The starting design is a helical minibinder of 94 residues, modelled against a DUF1330 domain-containing protein from Rhodobacterales. Its fourth helix lies across a surface built from the target's helices, strands and loops, while its first helix meets one edge of that site. Structures and changes in binding alike are computed predictions, not laboratory measurements.

Target sequence: MKKETKMSVLVFALTTPNPNDIEALNIYIGTTKPLLEEVGAEIIQGFEISQTIVGEALPDVVTIVRYPDRAAVDRVFESTEYHALRSIRERAFLKYQIGLVLEQPSQTELNSQPPA

Starting binder sequence: GEETKRRIAELIKEVEELQKKLIAIAEEIGRKGKLNEEEVDEEGEKLLEIHKKAPVTKELYRVMGIKPGSEYYNYYNFMFFIQLKYLIRKGMAQ

Backbone model:
């Protein structure tokens, strides 16, 4: 039965693509595409960050990926296929950070919690 | 088969050659102009359209199963658009 598979999980990637290595970027995208598709992950949206207003300089791009559940996230990021991409990823991106959004209920459920 | 694999490899190389040419054009555009961000967007979009409309790009997407309007179509084109605009800005700084 589908336990917890209805609770989608968001992953944010903060990246600056390496403009001098388009080949590595193409390899990275081509290799990760089937990996994400296998677990049912989908790329929701990408945004260009035009400027850092406060704090340390942000990478150029935010990419939001939705996974069907936390197990799907773990299957991708703990996979040997993903780990084998390290050198290609380091060539493809000048900056590369990935964050996991805490699994939280709908916005209605969030509104029932007091702010910190 | 092996012929299909070789055709795919040739398409990838051709698309990458096109991408490198467009990147060089993007940087040249920047060297020749002082563009605001709206104009950078406009020039980047023109170059992106050349990439998207090129027969070799369309064929590569078809072989890879990347349909127009799909999430990977949009993601791949978005990432290349970012690189095109980066190169325009780099040219302006020279």
């Amino acid at each position: 039965m589908k336990k917890e598979t209805k609770m989608s999980v968001l992953v944010f990637a903060l990246t600056t693509p390496n403009p001098n290595d388009i080949e590595a970027l193409n390899i990275y995208i081509g290799t990760t595409k089937p990996l994400l598709e296998e677990v049912g992950a989908e790329i929701i949206q990408g945004f260009e960050i035009s400027q850092t207003i406060v704090g340390e300089a942000l990478p150029d791009v935010v990419t939001i990926v939705r996974y069907p559940d936390r197990a799907a996230v773990d299957r991708v990021f703990e996979s040997t296929e993903y780990h084998a991409l390290r050198s290609i990823r380091e060539r493809a991106f000048l900056k590369y950070q990935i964050g996991l959004v805490l699994e939280q209920p709908s916005q209605t459920e969030l509104n029932s919690q007091p702010p910190a | 088969g092996e012929e299909t694999k070789r055709r795919i490899a040739e398409l990838i190389k051709e698309v990458e050659e096109l991408q490198k040419k467009l990147i060089a054009i993007a940087e040249e555009i920047g060297r020749k102009g002082k563009l605001n961000e709206e104009e950078v967007d406009e020039e980047g979009e023109k170059l992106l359209e050349i990439h998207k409309k090129a027969p070799v790009t369309k064929e590569l997407y078809r072989v890879m199963g990347i349909k127009p309007g799909s999430e990977y179509y949009n993601y791949y084109n978005f990432m290349f658009f970012i690189q095109l605009k980066y190169l325009i800005r780099k040219g302006m700084a020279q």

Along the fourth helix, the binder's Tyr72, Tyr75, Tyr76, Phe78, Met79 and Phe80 cover a largely nonpolar stretch that includes the target's Ile22, Leu25, Ile29, Ile43 and Phe47. Binder Lys85 and Arg89 form salt bridges with target Glu48, and the first helix approaches target Ile22, Glu23 and Asn26. Each variant is made from the current lead, initially this design, and compared with it.

The first variant changes the binder's phenylalanine 80, which rests against target Ile22, to glutamine. With this change, the binder is predicted to bind far less tightly, and phenylalanine stays. The variant cannot be placed reliably on the target, so its contacts are unknown. A polar amide may be a poor substitute for a ring that supports nonpolar packing, either at the interface or within the binder.

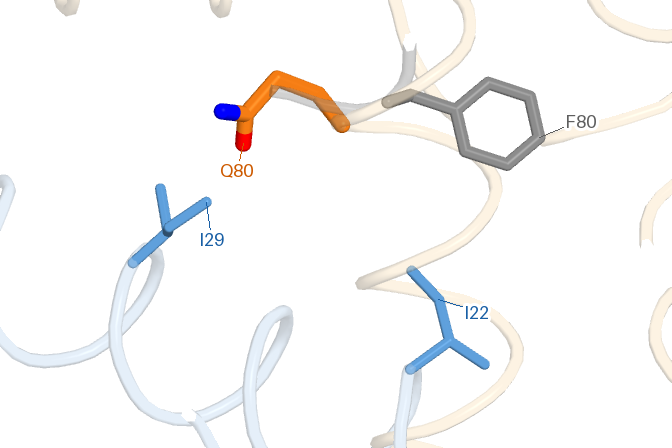
Phenylalanine 80 (gray) to glutamine (orange), laid onto the earlier design's pose, with target Ile22 and Ile29 in blue. Only one of the repeated predictions is pictured each time, with dashes for its possible hydrogen bonds; only those that persist from model to model count as bonds in the text.

Binder glutamine 19, which touches target Ile22 and hydrogen bonds to Asn26, is changed to arginine. Carrying this change, the modelled complex appears less stable than the current lead, and the variant is set aside. Its position on the target is also uncertain. One possibility is that the longer, charged side chain fits poorly beside the nonpolar isoleucine.

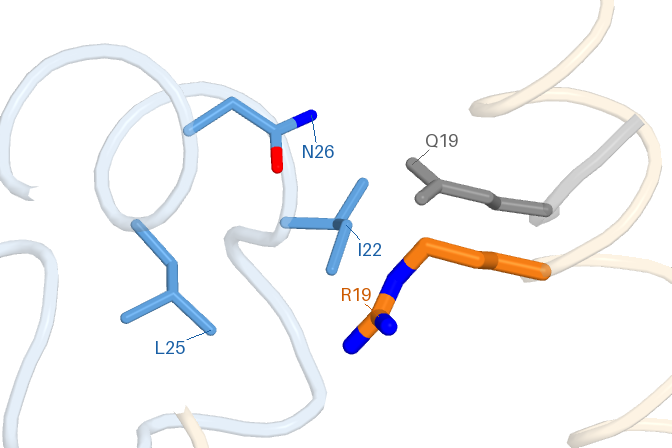
Glutamine 19 to arginine, laid onto the earlier design's pose, with target Ile22, Leu25 and Asn26.

Next comes tyrosine 76 to tryptophan, where the binder's tyrosine lies against target Asn26 and Ile29 and hydrogen bonds to the asparagine. Predicted binding improves greatly, and this variant becomes the current lead. Tryptophan keeps those interactions and also reaches target Gly30, while binder Gln83 gains contact with target Leu25. The broader ring may cover the helix surface that glycine leaves open, although the contacts alone do not establish this as the cause.

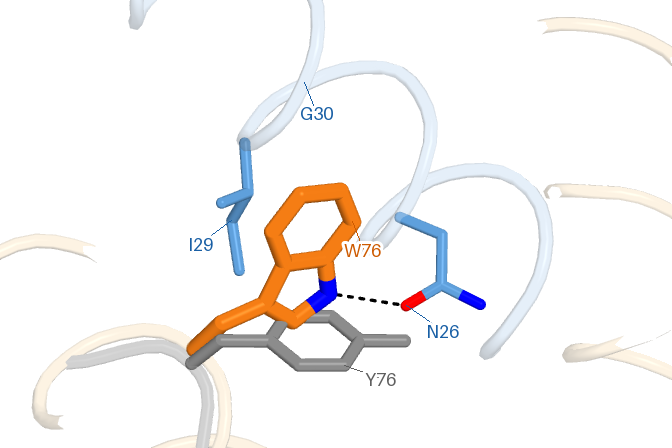
Tyrosine 76 to tryptophan, with target Asn26, Ile29 and Gly30.

The binder's leucine 87 only grazes target Pro19. Changing it to histidine is predicted to improve binding by a large margin, and the change is carried forward. Histidine forms a hydrogen bond to the backbone of Pro19. Loops often leave backbone groups available to a polar partner, and this bond, which a leucine side chain cannot make, plausibly secures the end of the fourth helix.

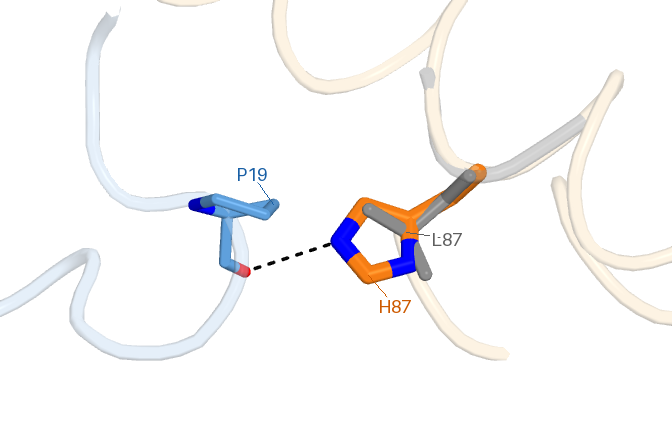
Leucine 87 to histidine, with target Pro19.

Binder tyrosine 72 is then changed to tryptophan. In the current lead, the tyrosine sits among target Ile29, Lys33, Leu36 and Ile43, with hydrogen bonds to Thr32 and the backbone of Lys33. The computed verdict is favorable, and the variant takes the lead. Tryptophan keeps the packing without either hydrogen bond, and a close approach of like charges between binder Glu71 and target Glu42 disappears. This patch may be better served by nonpolar surface than by a hydroxyl, and reduced repulsion may also help.

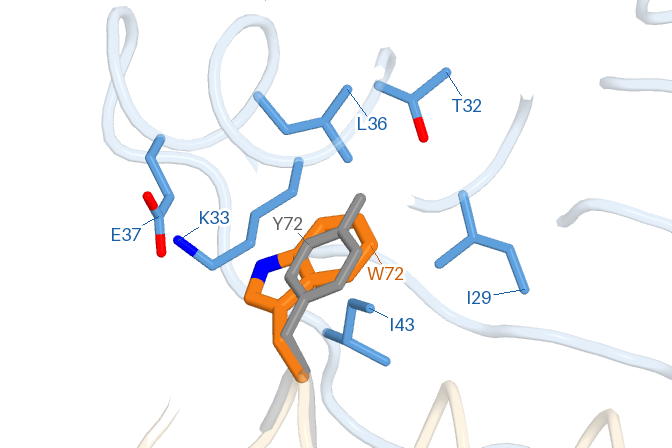
Tyrosine 72 to tryptophan, with target Ile29, Thr32, Lys33, Leu36, Glu37 and Ile43.

The next variant combines glutamate 16 to serine, glutamate 71 to serine and phenylalanine 78 to tryptophan. Beforehand, binder Glu16 lies against target Glu23, binder Glu71 touches target Glu42 and hydrogen bonds to the Ile43 backbone, and binder Phe78 covers target Gly46, Phe47, Glu48 and Val61. Under these changes, the interface is expected to become stronger, and all three are kept.

Binder Ser16 still touches target Glu23 and hydrogen bonds to Asn26, the other serine only brushes target Ile43, and the tryptophan covers the same residues as the phenylalanine. Binder Lys20 meets target Ile22 and takes over a salt bridge to Glu23 from binder Lys13, although binder Glu17 now approaches that same acid. Binder Phe80 and Ile82 lose contact with target Ile22 and Val61, respectively. Removing negative charge near target glutamates is a plausible benefit, but no single change can be credited.

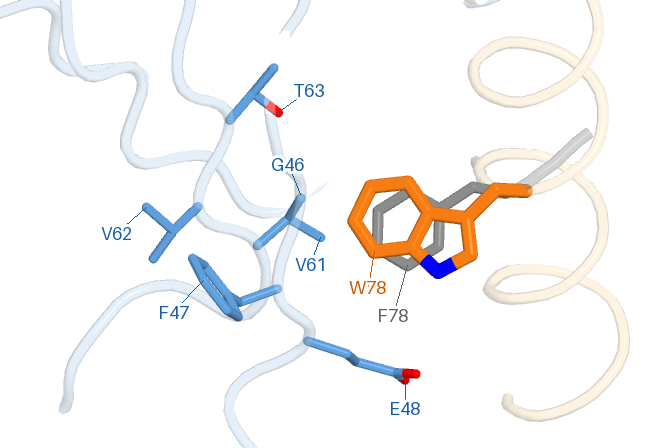
Phenylalanine 78 to tryptophan, with target Gly46, Phe47, Glu48, Val61, Val62 and Thr63.

Binder methionine 79, now in contact with target Ile29, is changed to valine. With valine, the binder is predicted to bind about as tightly, and the current lead stands. Valine touches both Leu25 and Ile29 of the target, suggesting that a shorter nonpolar side chain can do the same job.

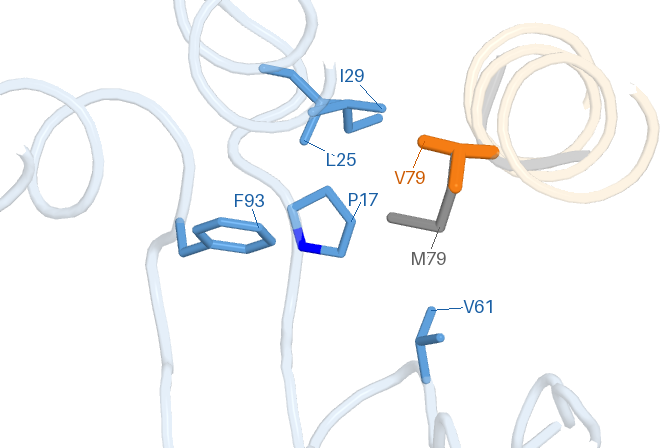
Methionine 79 to valine, with target Pro17, Leu25, Ile29, Val61 and Phe93.

Another variant changes binder glutamine 19, still touching target Ile22 and hydrogen bonded to Asn26, to alanine. The modelled complex appears about as stable as the current lead, which is retained. Alanine keeps the Ile22 contact and gives up the hydrogen bond, while binder Phe80 returns to target Ile22. The bond seems dispensable here, so the earlier arginine result more likely reflects added bulk or charge.

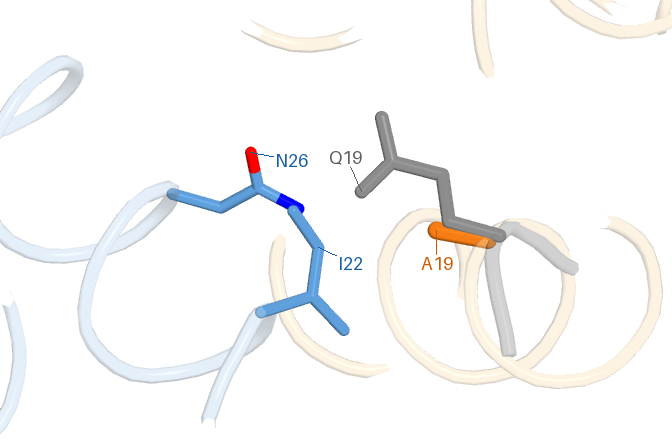
Glutamine 19 to alanine, with target Ile22 and Asn26.

The change of lysine 13 to glycine concerns a binder residue that makes only glancing contact with target Glu23. Predicted binding holds, and the change is not adopted. Glycine is just as marginal to the interface, and binder Glu17 is no longer close to target Glu23. Although glycine generally destabilizes helices, no net cost is evident here.

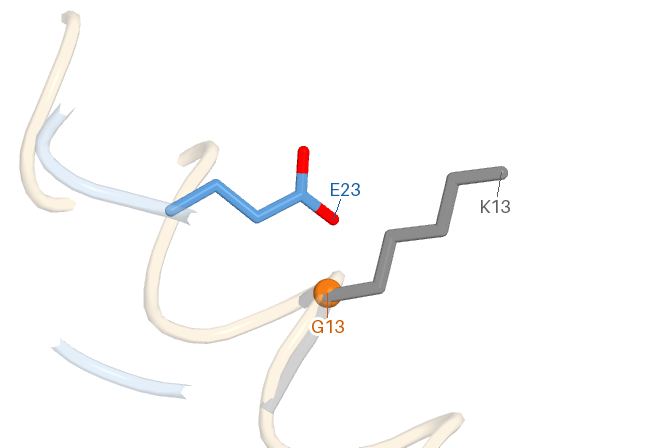
Lysine 13 to glycine, with target Glu23.

Binder glutamine 83 leans on target Ile22. Changing it to phenylalanine has essentially no predicted effect on binding, so glutamine remains. The ring spreads over target Pro17, Asn18, Pro19, Ile22 and Leu25, but binder His87 loses its packing against Pro19. The gain at one position may be offset at its neighbor along the helix.

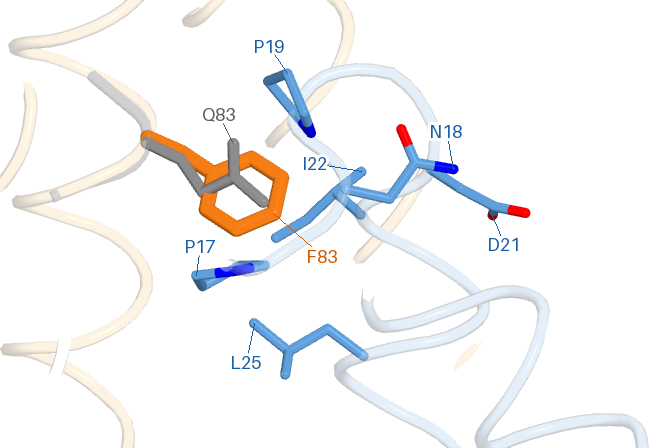
Glutamine 83 to phenylalanine, with target Pro17, Asn18, Pro19, Asp21, Ile22 and Leu25.

The same glutamine 83, beside target Ile22, is next changed to leucine. The computed verdict is neutral, leaving the current lead in place. Leucine contacts target Pro17 and Pro19 instead, and binder Met79 also reaches Pro17. Amide, aromatic and aliphatic side chains all fare alike, which suggests a permissive position.

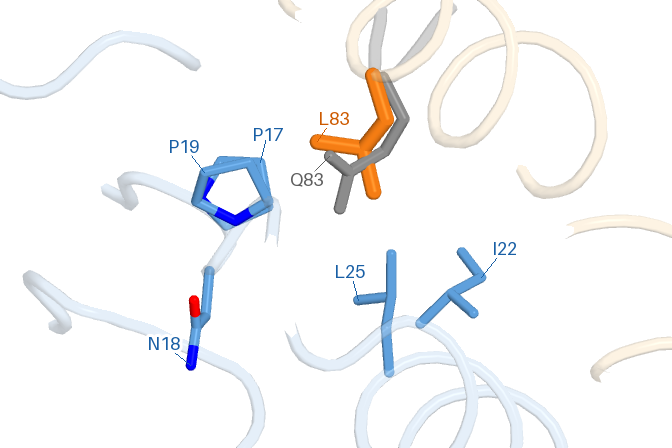
Glutamine 83 to leucine, with target Pro17, Asn18, Pro19, Ile22 and Leu25.

Serine 16 to histidine, methionine 64 to phenylalanine and tryptophan 72 to glutamate are tried together. The binder's serine touches target Glu23 and hydrogen bonds to Asn26; its methionine touches target Gly30 and bonds through its own backbone to Lys33; its tryptophan lies among target Ile29, Lys33, Leu36, Glu37 and Ile43. Under these changes, the interface is expected to become much weaker, and none is kept.

Histidine and phenylalanine retain the packing at their positions but lose the hydrogen bonds, and glutamate trades the tryptophan's broad contact for a salt bridge with target Lys33. Binder Lys20 also disengages from target Ile22 and Glu23, among other shifts. Placing a charge on a mostly nonpolar patch is a likely cost, though it cannot be separated from the other changes.

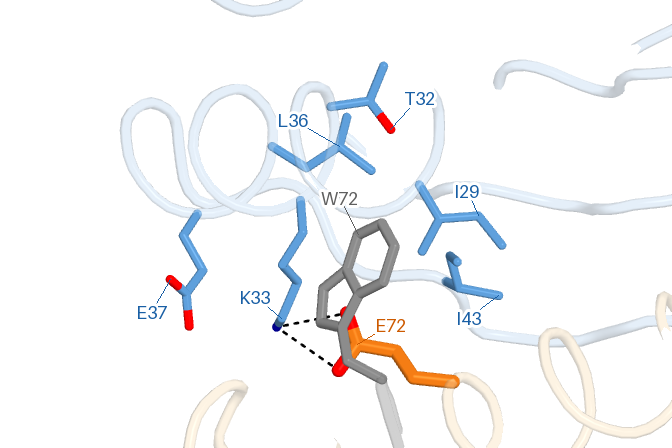
Tryptophan 72 to glutamate, with target Ile29, Thr32, Lys33, Leu36, Glu37 and Ile43.

Binder tryptophan 76, which covers target Asn26, Ile29 and Gly30 and hydrogen bonds to the asparagine, is changed to valine. With this change, the binder is predicted to bind about as tightly, and the current lead keeps its tryptophan. Valine scarcely reaches Ile29. Binder Trp72 and Met79 also lose that target residue, and binder Gln83 loses target Ile22. The contacts do not explain this tolerance, which cautions against crediting the earlier gain at position 76 simply to ring size.

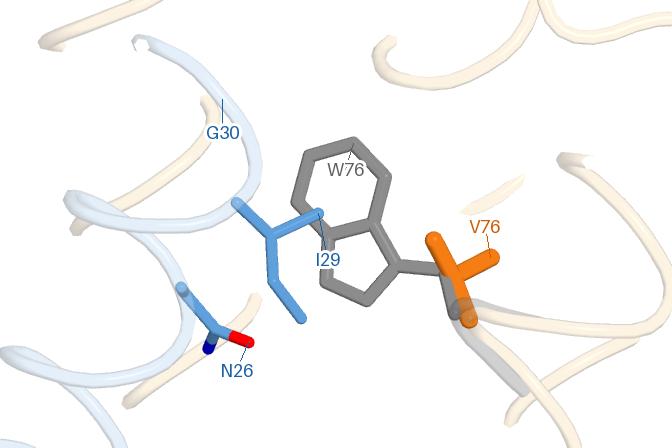
Tryptophan 76 to valine, with target Asn26, Ile29 and Gly30.

Binder histidine 87, which rests on target Pro19 and hydrogen bonds to its backbone, is changed to lysine. Carrying lysine, the modelled complex appears about as stable as the current lead, so histidine stays. Lysine preserves both interactions and adds a hydrogen bond to target Asn20. The shared ability to donate a bond to the loop backbone may be what matters.

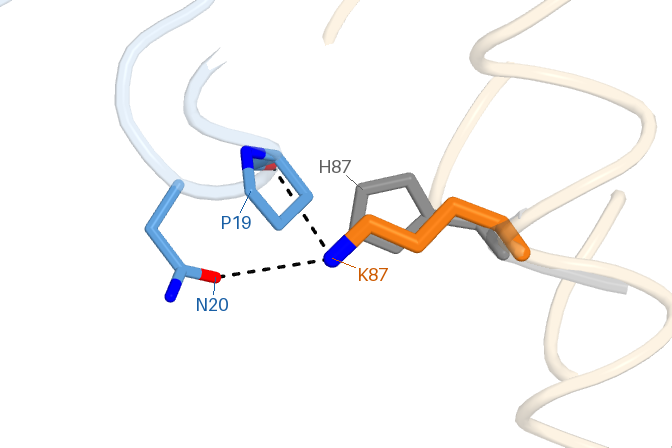
Histidine 87 to lysine, with target Pro19 and Asn20.

A further combination joins isoleucine 66 to phenylalanine, tryptophan 72 to glutamate and methionine 79 to asparagine. The binder's isoleucine touches target Lys33, its tryptophan covers the patch around target Leu36 and Ile43, and its methionine touches target Ile29. Predicted binding worsens, and the variant is dropped. Phenylalanine finds no lasting contact, asparagine remains against Ile29, and glutamate touches target Lys33 while lying near the like charge of Glu37. Binder Trp76 loses its hydrogen bond to target Asn26 and its contact with Gly30. Lost nonpolar packing and added repulsion could both contribute, but no change is isolated.

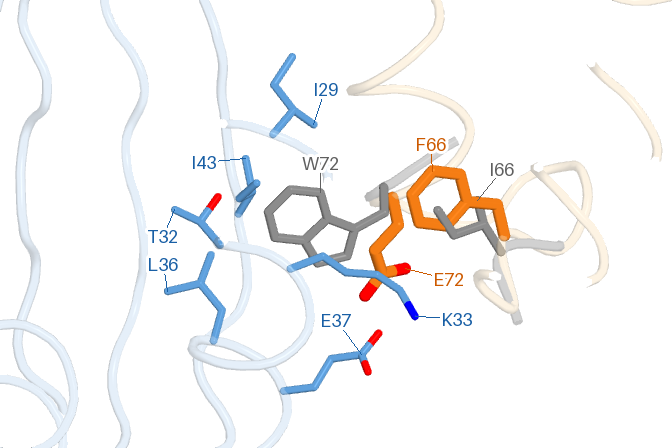
Tryptophan 72 to glutamate and isoleucine 66 to phenylalanine, with target Ile29, Thr32, Lys33, Leu36, Glu37 and Ile43.

Binder lysine 13, only just within reach of target Glu23, is changed to arginine. This appears to leave computed binding about the same, and lysine is retained. Arginine engages Glu23 no more closely. Together with the glycine variant, this suggests that the side chain here contributes little.

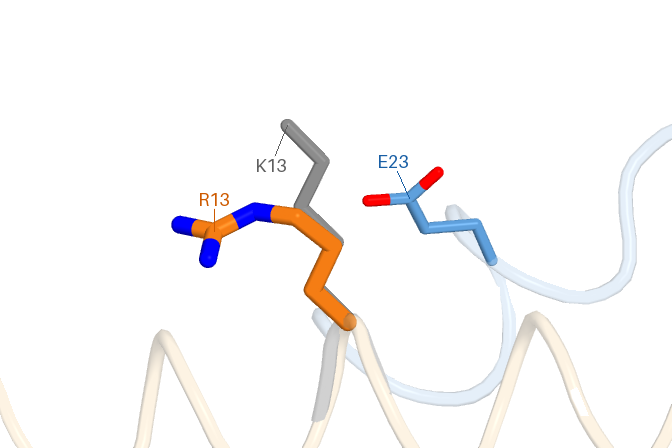
Lysine 13 to arginine, with target Glu23.

Binder tryptophan 72, set among target Ile29, Lys33, Leu36, Glu37 and Ile43, is changed to methionine. The predicted verdict on binding is neutral, and the current lead is unchanged. Methionine keeps only the contact with Lys33, so breadth of contact does not account for the results at this position. A preference for an uncharged, largely nonpolar side chain would fit them better.

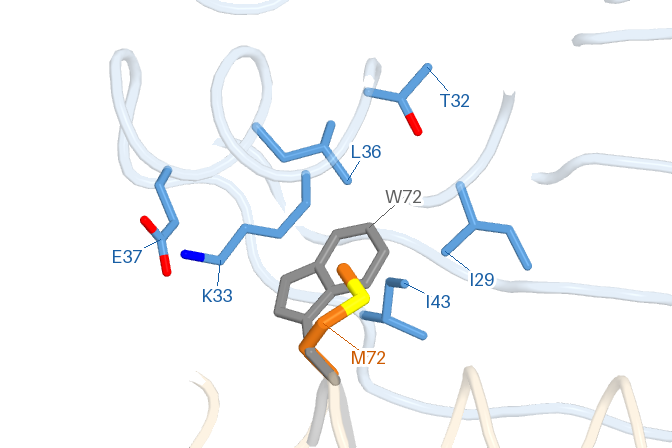
Tryptophan 72 to methionine, with target Ile29, Thr32, Lys33, Leu36, Glu37 and Ile43.

The best design overall is the sixth variant, which is predicted to bind far better than the start and has a confidently modelled interface. It carries glutamate 16 to serine, glutamate 71 to serine, tyrosine 72 to tryptophan, tyrosine 76 to tryptophan, phenylalanine 78 to tryptophan and leucine 87 to histidine.

Final binder sequence: GEETKRRIAELIKEVSELQKKLIAIAEEIGRKGKLNEEEVDEEGEKLLEIHKKAPVTKELYRVMGIKPGSSWYNYWNWMFFIQLKYHIRKGMAQ

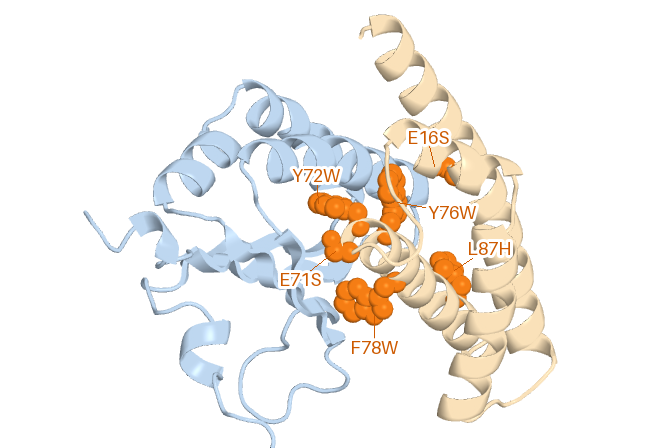
The whole final complex, with the target in pale blue, the binder in pale orange and the side chains that differ from the start as orange spheres.

Against this target, the predictions favor a helix whose nonpolar face, at binder positions 72, 75, 76, 78 and 79, spans the target's helical surface around Ile29 and the adjoining strands. Tryptophan is preferred to tyrosine at 72 and 76, although in the best design methionine at 72, valine at 76 or valine at 79 each serves about as well. Binder position 87 favors a hydrogen bond donor, histidine or lysine, that can reach the backbone of target Pro19, and position 80 is best left as phenylalanine. Binder Tyr75 and the salt bridge from binder Lys85 to target Glu48 are present at both start and finish, but neither is tested.

Serines at binder positions 16 and 71, near target glutamates, are favored as a group with tryptophan at 78. Positions 13 and 83 tolerate varied side chains, and 19 accepts glutamine or alanine. The predictions argue against glutamine at 80, arginine at 19 and, on the evidence of combined changes only, glutamate at 72.